The starting design was a 126-residue nanobody set against the strands of a subtilisin inhibitor domain-containing protein from Actinokineospora. Every structure and binding outcome described here came from computation, not from experiment.

Target sequence: MAAEPGASFVLTTQWLNSGNTKAAILNCDPTDGSTHADPQAACDALKSVNADFDALPDTSRPCPYNYDPVVVTAKGDWYGDYVFFTREYSNQCVAIVSSNDVFGY

Starting nanobody: QVQLVESGGGLVQAGGSLRLSCAASGNIFNIFNMGWYRQTPGSQRELVATIFIDNTRYAGNTNYVDSVKGRFTISGDNAKNTVYLQMSSLKPEDTAVYYCNLLSISTLDGDIEQYWGQGTQVTVSS

Residues are numbered sequentially along each chain, not by an antibody scheme, and belong to the binder unless labelled as the target's.

All three binding loops took part. In CDR1, F32 rested on target T12 and T73, and in CDR2, F52 lay against target T73, K75 and F84. CDR3 placed L103 on target T21, I105 on target A23, T107 on target V10, and I112 along target T21, K22 and A23. The framework contributed too: Y37 hydrogen-bonded to target Q14, L47 met target L16, and N61 met target F84. This nanobody was the first working design, and each mutant was built from, and compared with, the working design of the moment.

## Mutant 1: positions 57, 105 and 114

Combining R57->G in CDR2 with I105->V and Q114->N in CDR3 decreased predicted affinity. The smaller valine leaned on target V10 instead of A23, position 114 lost its faint contact with target G19, and position 57 had no lasting contact either way. New contacts from the I31 backbone to target K75 and from N55 to target Y82 did not compensate. No single substitution could be blamed, and none was kept.

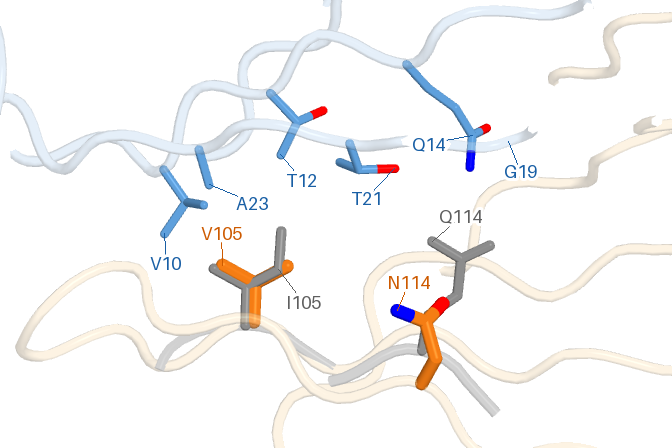
I105->V and Q114->N near target V10, G19 and A23, with old side chains in gray, new ones in orange and target residues in blue. In every panel, a dashed line is a polar contact in that particular model; the text follows the consensus of the predictions, so the two can differ.

## Mutant 2: position 110

With G110->S in CDR3, the nanobody was predicted to bind far more weakly. The glycine had only grazed target A23 and I25, yet the mutant could not be placed reliably on the target. Such light contacts did not explain so large a loss. Glycine stayed.

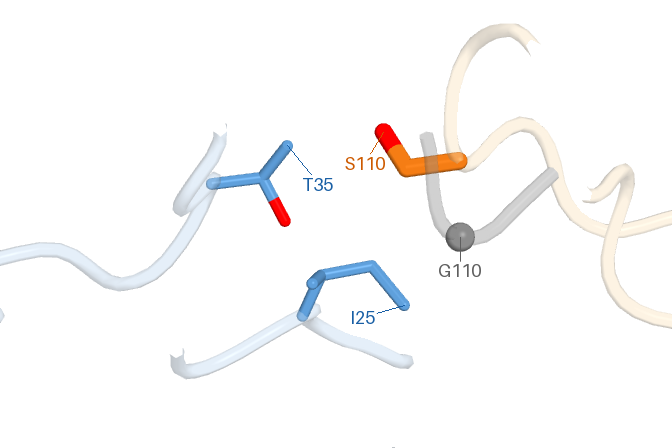
G110->S beside target I25 and T35.

## Mutant 3: position 105

The CDR3 substitution I105->L made the modelled interaction much weaker. Isoleucine had sat against target A23, whereas leucine gave no trustworthy binding arrangement. The two are equally large and both hydrophobic, but isoleucine branches closer to the backbone, so shape may have mattered against this strand. The mutant was dropped.

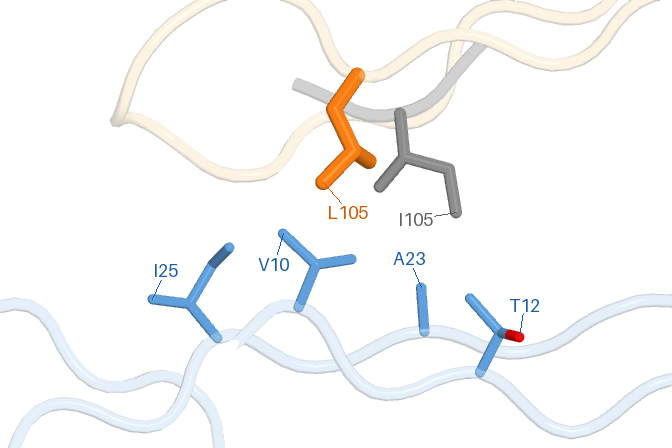
I105->L among target V10, T12, A23 and I25.

## Mutant 4: position 32

The CDR1 mutant F32->N was expected to be a much weaker binder. The phenyl ring had covered target T12 and T73, and without it the nanobody's placement became uncertain. Asparagine was perhaps too short to replace that packing with useful polar contacts. The working design did not change.

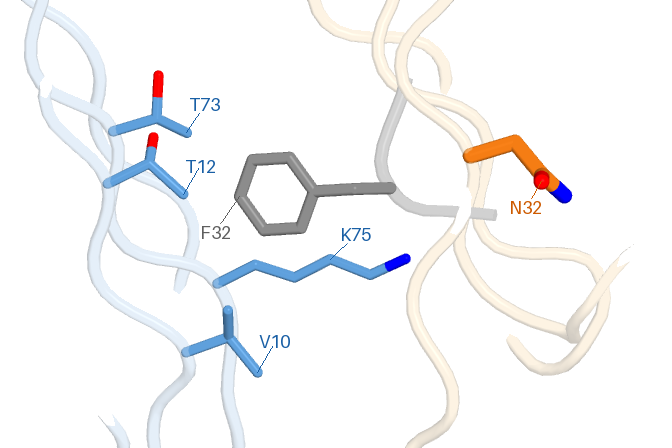
F32->N, laid onto the earlier design's pose, with target V10, T12, T73 and K75.

## Mutant 5: positions 32 and 108

Pairing F32->E in CDR1 with L108->V in CDR3 increased predicted affinity. Glutamate still lay against target T12, but now hydrogen-bonded to target T12 and T73, and made a salt bridge and a backbone hydrogen bond with target K75. N61 also reached target T86. Valine, like the leucine before it, only skimmed target I25 and G33.

Threonine hydroxyls and a lysine amine are natural partners for a carboxylate, which suggested a role for E32, although neither substitution was tested alone. Both entered the working design.

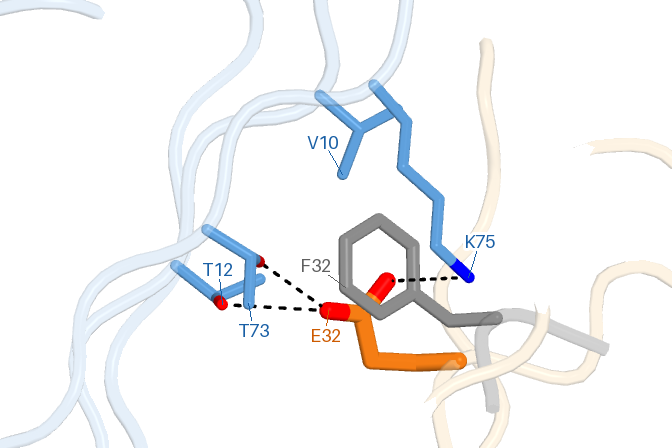
F32->E facing target V10, T12, T73 and K75.

## Mutant 6: position 54

After D54->Y in CDR2, the modelled interaction got weaker. Aspartate had hydrogen-bonded to target Y82 and nestled against target Y82 and F84, while tyrosine held no stable contact. Aromatic neighbours did not guarantee stacking, and the site seemed better suited to a small hydrogen-bond acceptor. D54 was retained.

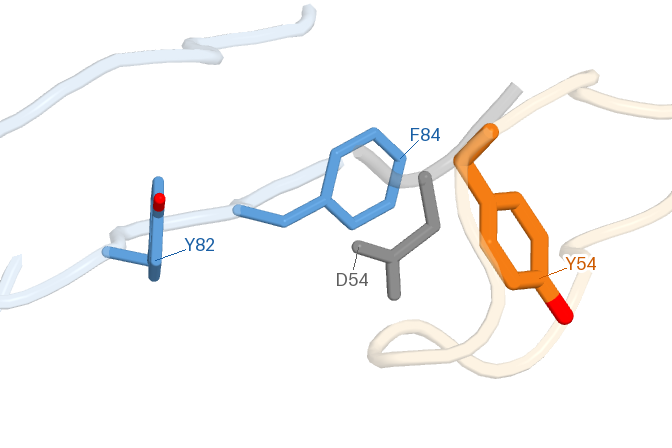
D54->Y next to target Y82 and F84.

## Mutant 7: position 110

Tried on the updated working design, G110->S left predicted affinity about the same. Where glycine had made only glancing contact, serine settled against target A23, A24 and I25 and hydrogen-bonded to target T35. T107, however, came away from target V10, possibly cancelling the gain. The substitution was not kept, but the contrast with mutant 2 showed how much a prediction could depend on the surrounding sequence.

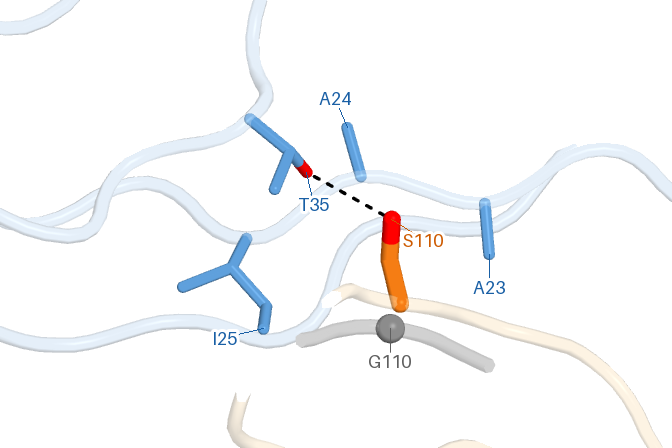
G110->S with target A23, A24, I25 and T35.

## Mutant 8: position 109

The CDR3 mutant D109->E was predicted to bind more weakly. The substitution preserved the charge and added a methylene group, and both side chains merely brushed target I25 and T35. The contacts offered no explanation, and the mutant was set aside.

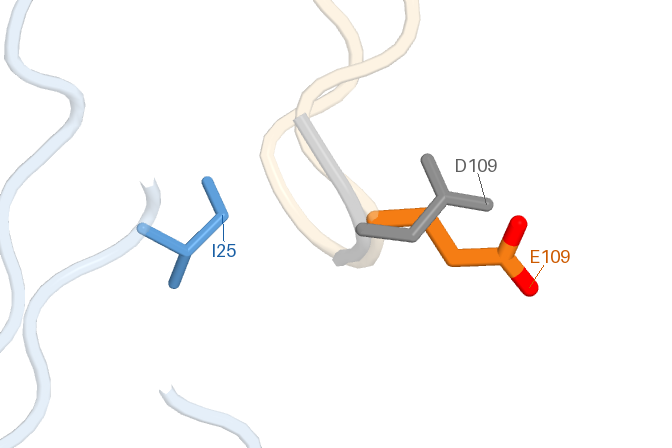
D109->E near target I25.

## Mutant 9: positions 31, 52 and 53

Together, I31->M in CDR1 and F52->N and I53->M in CDR2 lowered predicted affinity. In the working design, F52 lay on target V71, T73 and F84, while the backbones of I31 and I53 hydrogen-bonded to target K75. These contacts vanished as the nanobody shifted and N52 bonded to the backbone of target T21. E32 also lost its packing on target T12 and its bond to target T73, and D54 lost its bond to target Y82.

Removing a hydrophobic anchor at 52 was a plausible but unisolated cause. All three substitutions were discarded.

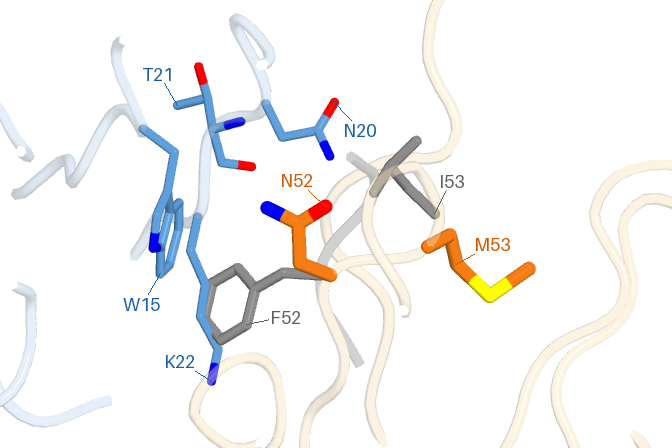
F52->N and I53->M, with the old binder laid onto the new pose, near target W15, N20, T21 and K22.

## Mutant 10: position 103

With L103->M in CDR3, the nanobody was predicted to bind more tightly. Both residues rested on target T21, and the only other difference was that I105 lost a contact with target T12, so the contacts did not account for the gain. Unbranched, flexible methionine may simply have fitted the threonine better. M103 was carried forward.

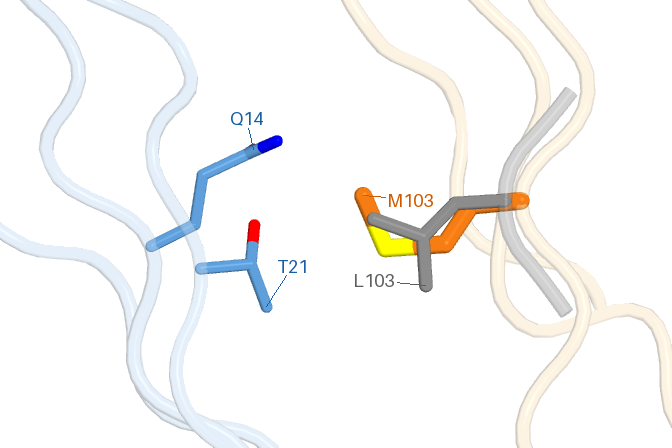
L103->M beside target Q14 and T21.

## Mutant 11: positions 55 and 103

When N55->M in CDR2 accompanied M103->H in CDR3, predicted affinity fell sharply. Histidine stayed on target T21 and added a hydrogen bond to it, but position 55 lost its slight contact with target Y82, and I105 left target V10. Burying a polar ring may have cost more than the bond returned, though the two substitutions could not be separated. Neither was adopted.

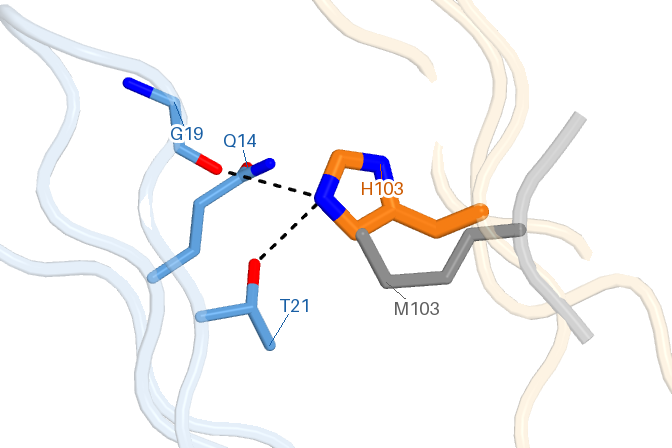
M103->H with target Q14, G19 and T21.

## Mutant 12: positions 54 and 103

The mutant carrying D54->F in CDR2 and M103->N in CDR3 was expected to be a far weaker binder. Phenylalanine gave up the aspartate's contacts with target Y82 and F84, as tyrosine had. The backbone bonds from I31 and I53 to target K75 also disappeared, and L47 parted from target G19.

N103 remained against target T21, hydrogen-bonding to it and to the backbone of target G19. N33 gained bonds to target Q14 and T21, and Y37 to the backbone of target L16. These new hydrogen bonds apparently could not make up for the losses, and the working design stood.

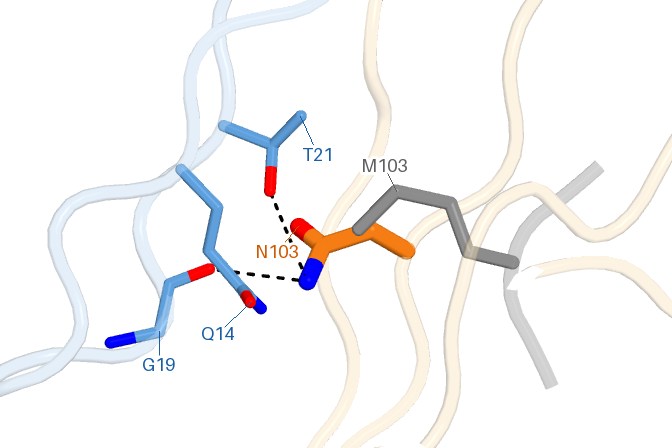
M103->N with target Q14, G19 and T21.

## Mutant 13: position 33

The CDR1 substitution N33->S strengthened the modelled interaction. Asparagine had scarcely reached target Q14, and serine made no persistent contact. The gains appeared in the framework: Y37 hydrogen-bonded to the backbone of target G19, D66 met target Y67, and K69 formed a salt bridge with target E88, although N63 left target L16. A smaller residue may have let the framework settle more favorably. S33 joined the working design.

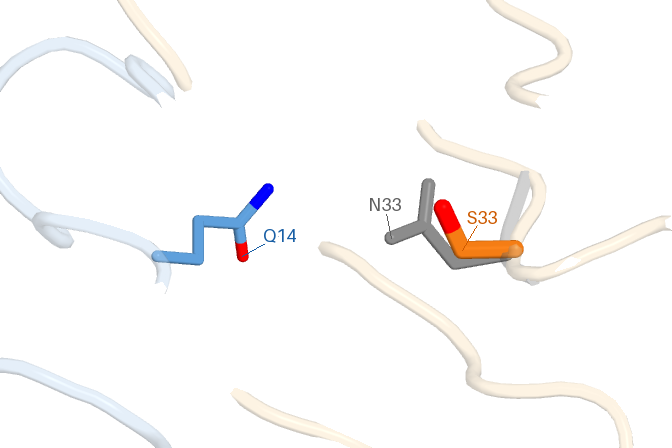
N33->S near target Q14.

## Mutant 14: positions 54 and 106

Introducing D54->V in CDR2 and S106->V in CDR3 brought a large decrease in predicted affinity. V54 still touched target F84, but its side chain could not hydrogen-bond to target Y82. Position 106 lost its marginal contacts with target V10 and I25, and T107 slipped off target V10. E32 gained packing against target K75, while the I31 backbone lost its bond to that lysine. Both valines may have contributed, and neither was kept.

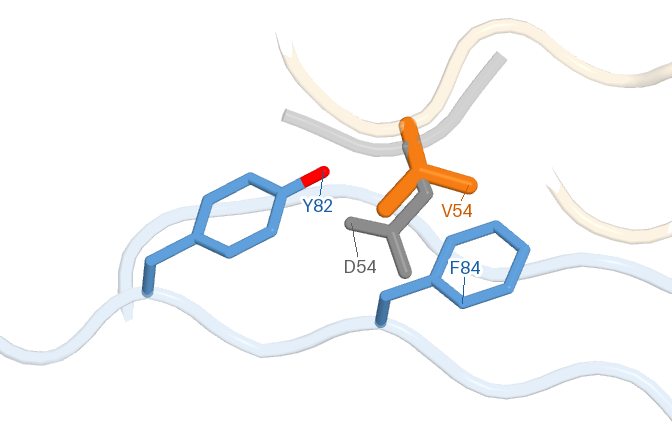
D54->V beside target Y82 and F84.

## Mutant 15: positions 52, 57 and 109

With F52->L and R57->G in CDR2 and D109->T in CDR3, the nanobody was expected to be a stronger binder. Phenylalanine had been lying on target V71 and T73, whereas leucine lay on target F84 and T86, preserving nonpolar contact on another strand. Position 57 still had no stable partner, position 109 still skirted target I25 and T35, and T50 lost a hydrogen bond to target Q14.

The repacking at 52 was the most visible change, but credit belonged to the set. All three were carried forward.

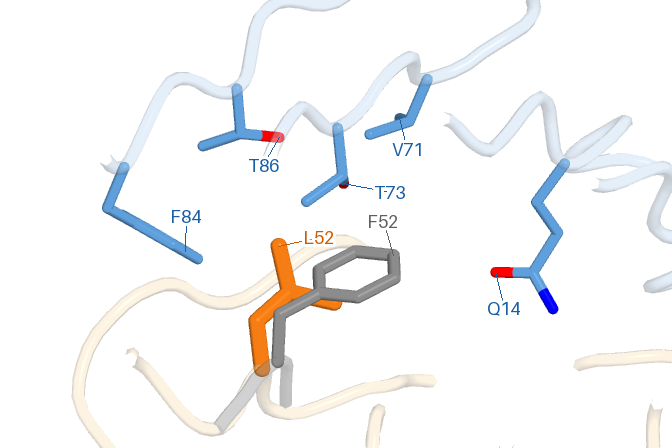
F52->L among target V71, T73, F84 and T86.

## Mutant 16: position 106

On its own, S106->V weakened the modelled interaction. Serine had lightly touched target V10 and I25, while valine grazed only the latter. As in mutant 14, T107 lost its hold on target V10, suggesting that a branched residue here disturbed its neighbour in CDR3. Serine stayed.

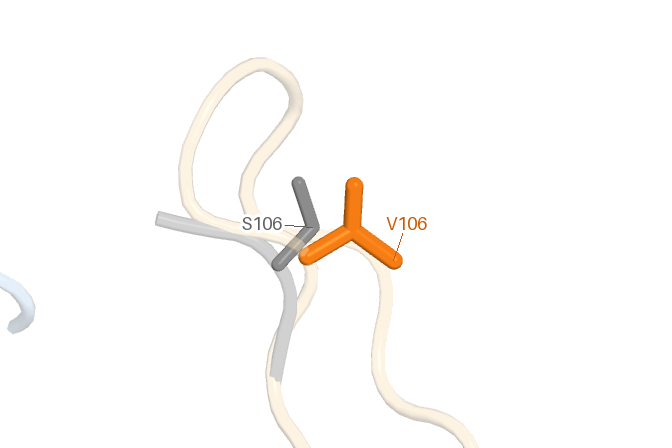
S106->V, with no target residue close enough to be drawn.

## Mutant 17: positions 32 and 107

The combination of E32->Y in CDR1 and T107->Y in CDR3 was predicted to bind more weakly. Y32 hydrogen-bonded to target T12 and T73, lay against both, and engaged target K75 through packing and a backbone bond. However, the salt bridge was gone, as was the I31 backbone bond to that lysine. Y107 stayed on target V10. Charge pairing may have been worth more than broader contact, though the substitutions were not tested separately. Both were dropped.

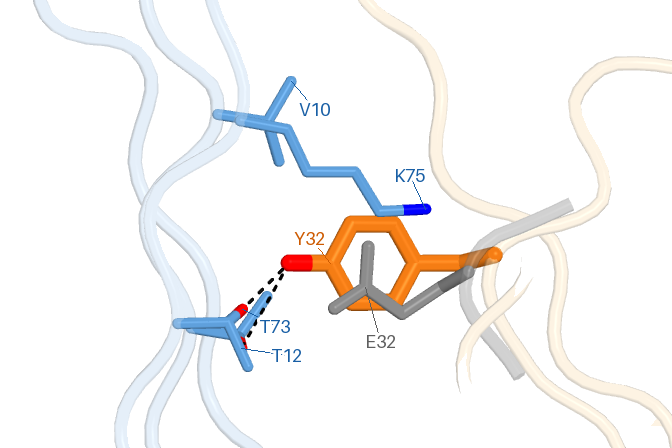
E32->Y facing target V10, T12, T73 and K75.

## Mutant 18: positions 32, 105 and 109

After E32->T in CDR1 and I105->V and T109->D in CDR3, predicted affinity decreased. Short, neutral T32 hardly reached target K75, forfeiting the salt bridge and the hydrogen bond to target T12. V105 kept the contacts with target V10 and A23, position 109 remained peripheral, and the D54 backbone gained a bond to target K75. The loss at 32 was the likeliest cause, but was not isolated. The working design was unchanged.

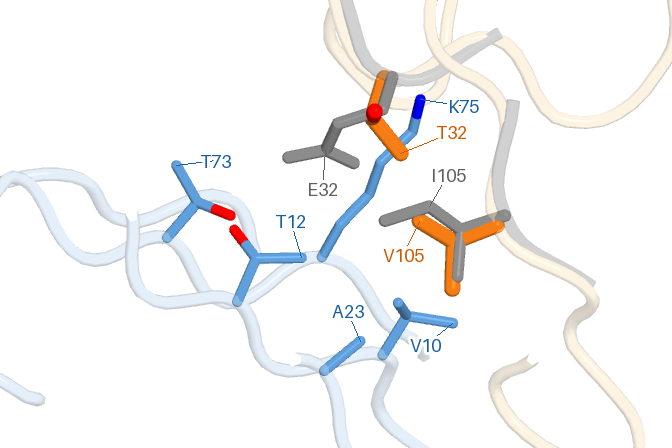
I105->V and E32->T with target V10, T12, A23, T73 and K75.

## The final design and its lessons

Mutant 15 was the best design overall and was predicted to bind far more tightly than the start, with a confidently modelled interface. It carried F32->E, N33->S, F52->L, R57->G, L103->M, L108->V and D109->T.

Final nanobody: QVQLVESGGGLVQAGGSLRLSCAASGNIFNIESMGWYRQTPGSQRELVATILIDNTGYAGNTNYVDSVKGRFTISGDNAKNTVYLQMSSLKPEDTAVYYCNLMSISTVTGDIEQYWGQGTQVTVSS

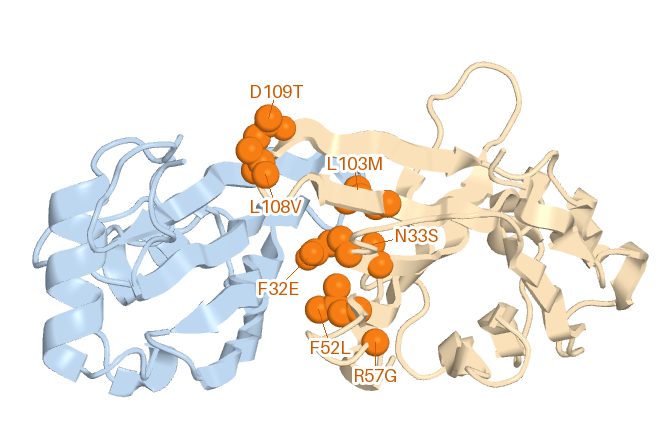
The whole final complex, with the target in pale blue, the binder in pale orange and side chains that differ from the start as orange spheres.

The predictions favored a polar cluster around target K75. Glutamate at 32 paired with that lysine and hydrogen-bonded to target T12, while the I31 and I53 backbones also held the lysine. Nearby, hydrophobic L52 covered target F84 and T86, D54 sat against target F84, and N55 bonded to the backbone of target G76 and V83.

In CDR3, they favored mostly nonpolar packing: methionine at 103 on target T21, isoleucine at 105 on target V10 and A23, T107 on target V10, and I112 along target T21 to A23. A small serine at 33 went with broader framework contact, including Y37 with target Q14 and G19, D66 with target Y67, and K69 with target E88.

The predictions disfavored designs with a short neutral residue at 32, an aromatic or hydrophobic residue at 54, leucine at 105, valine at 106 or glutamate at 109. Polar replacements at 52 and 103 also fared poorly, though they were only tried in combination. Overall, the modelled interface rewarded keeping the charge pair and the packing around it over simply adding hydrogen bonds.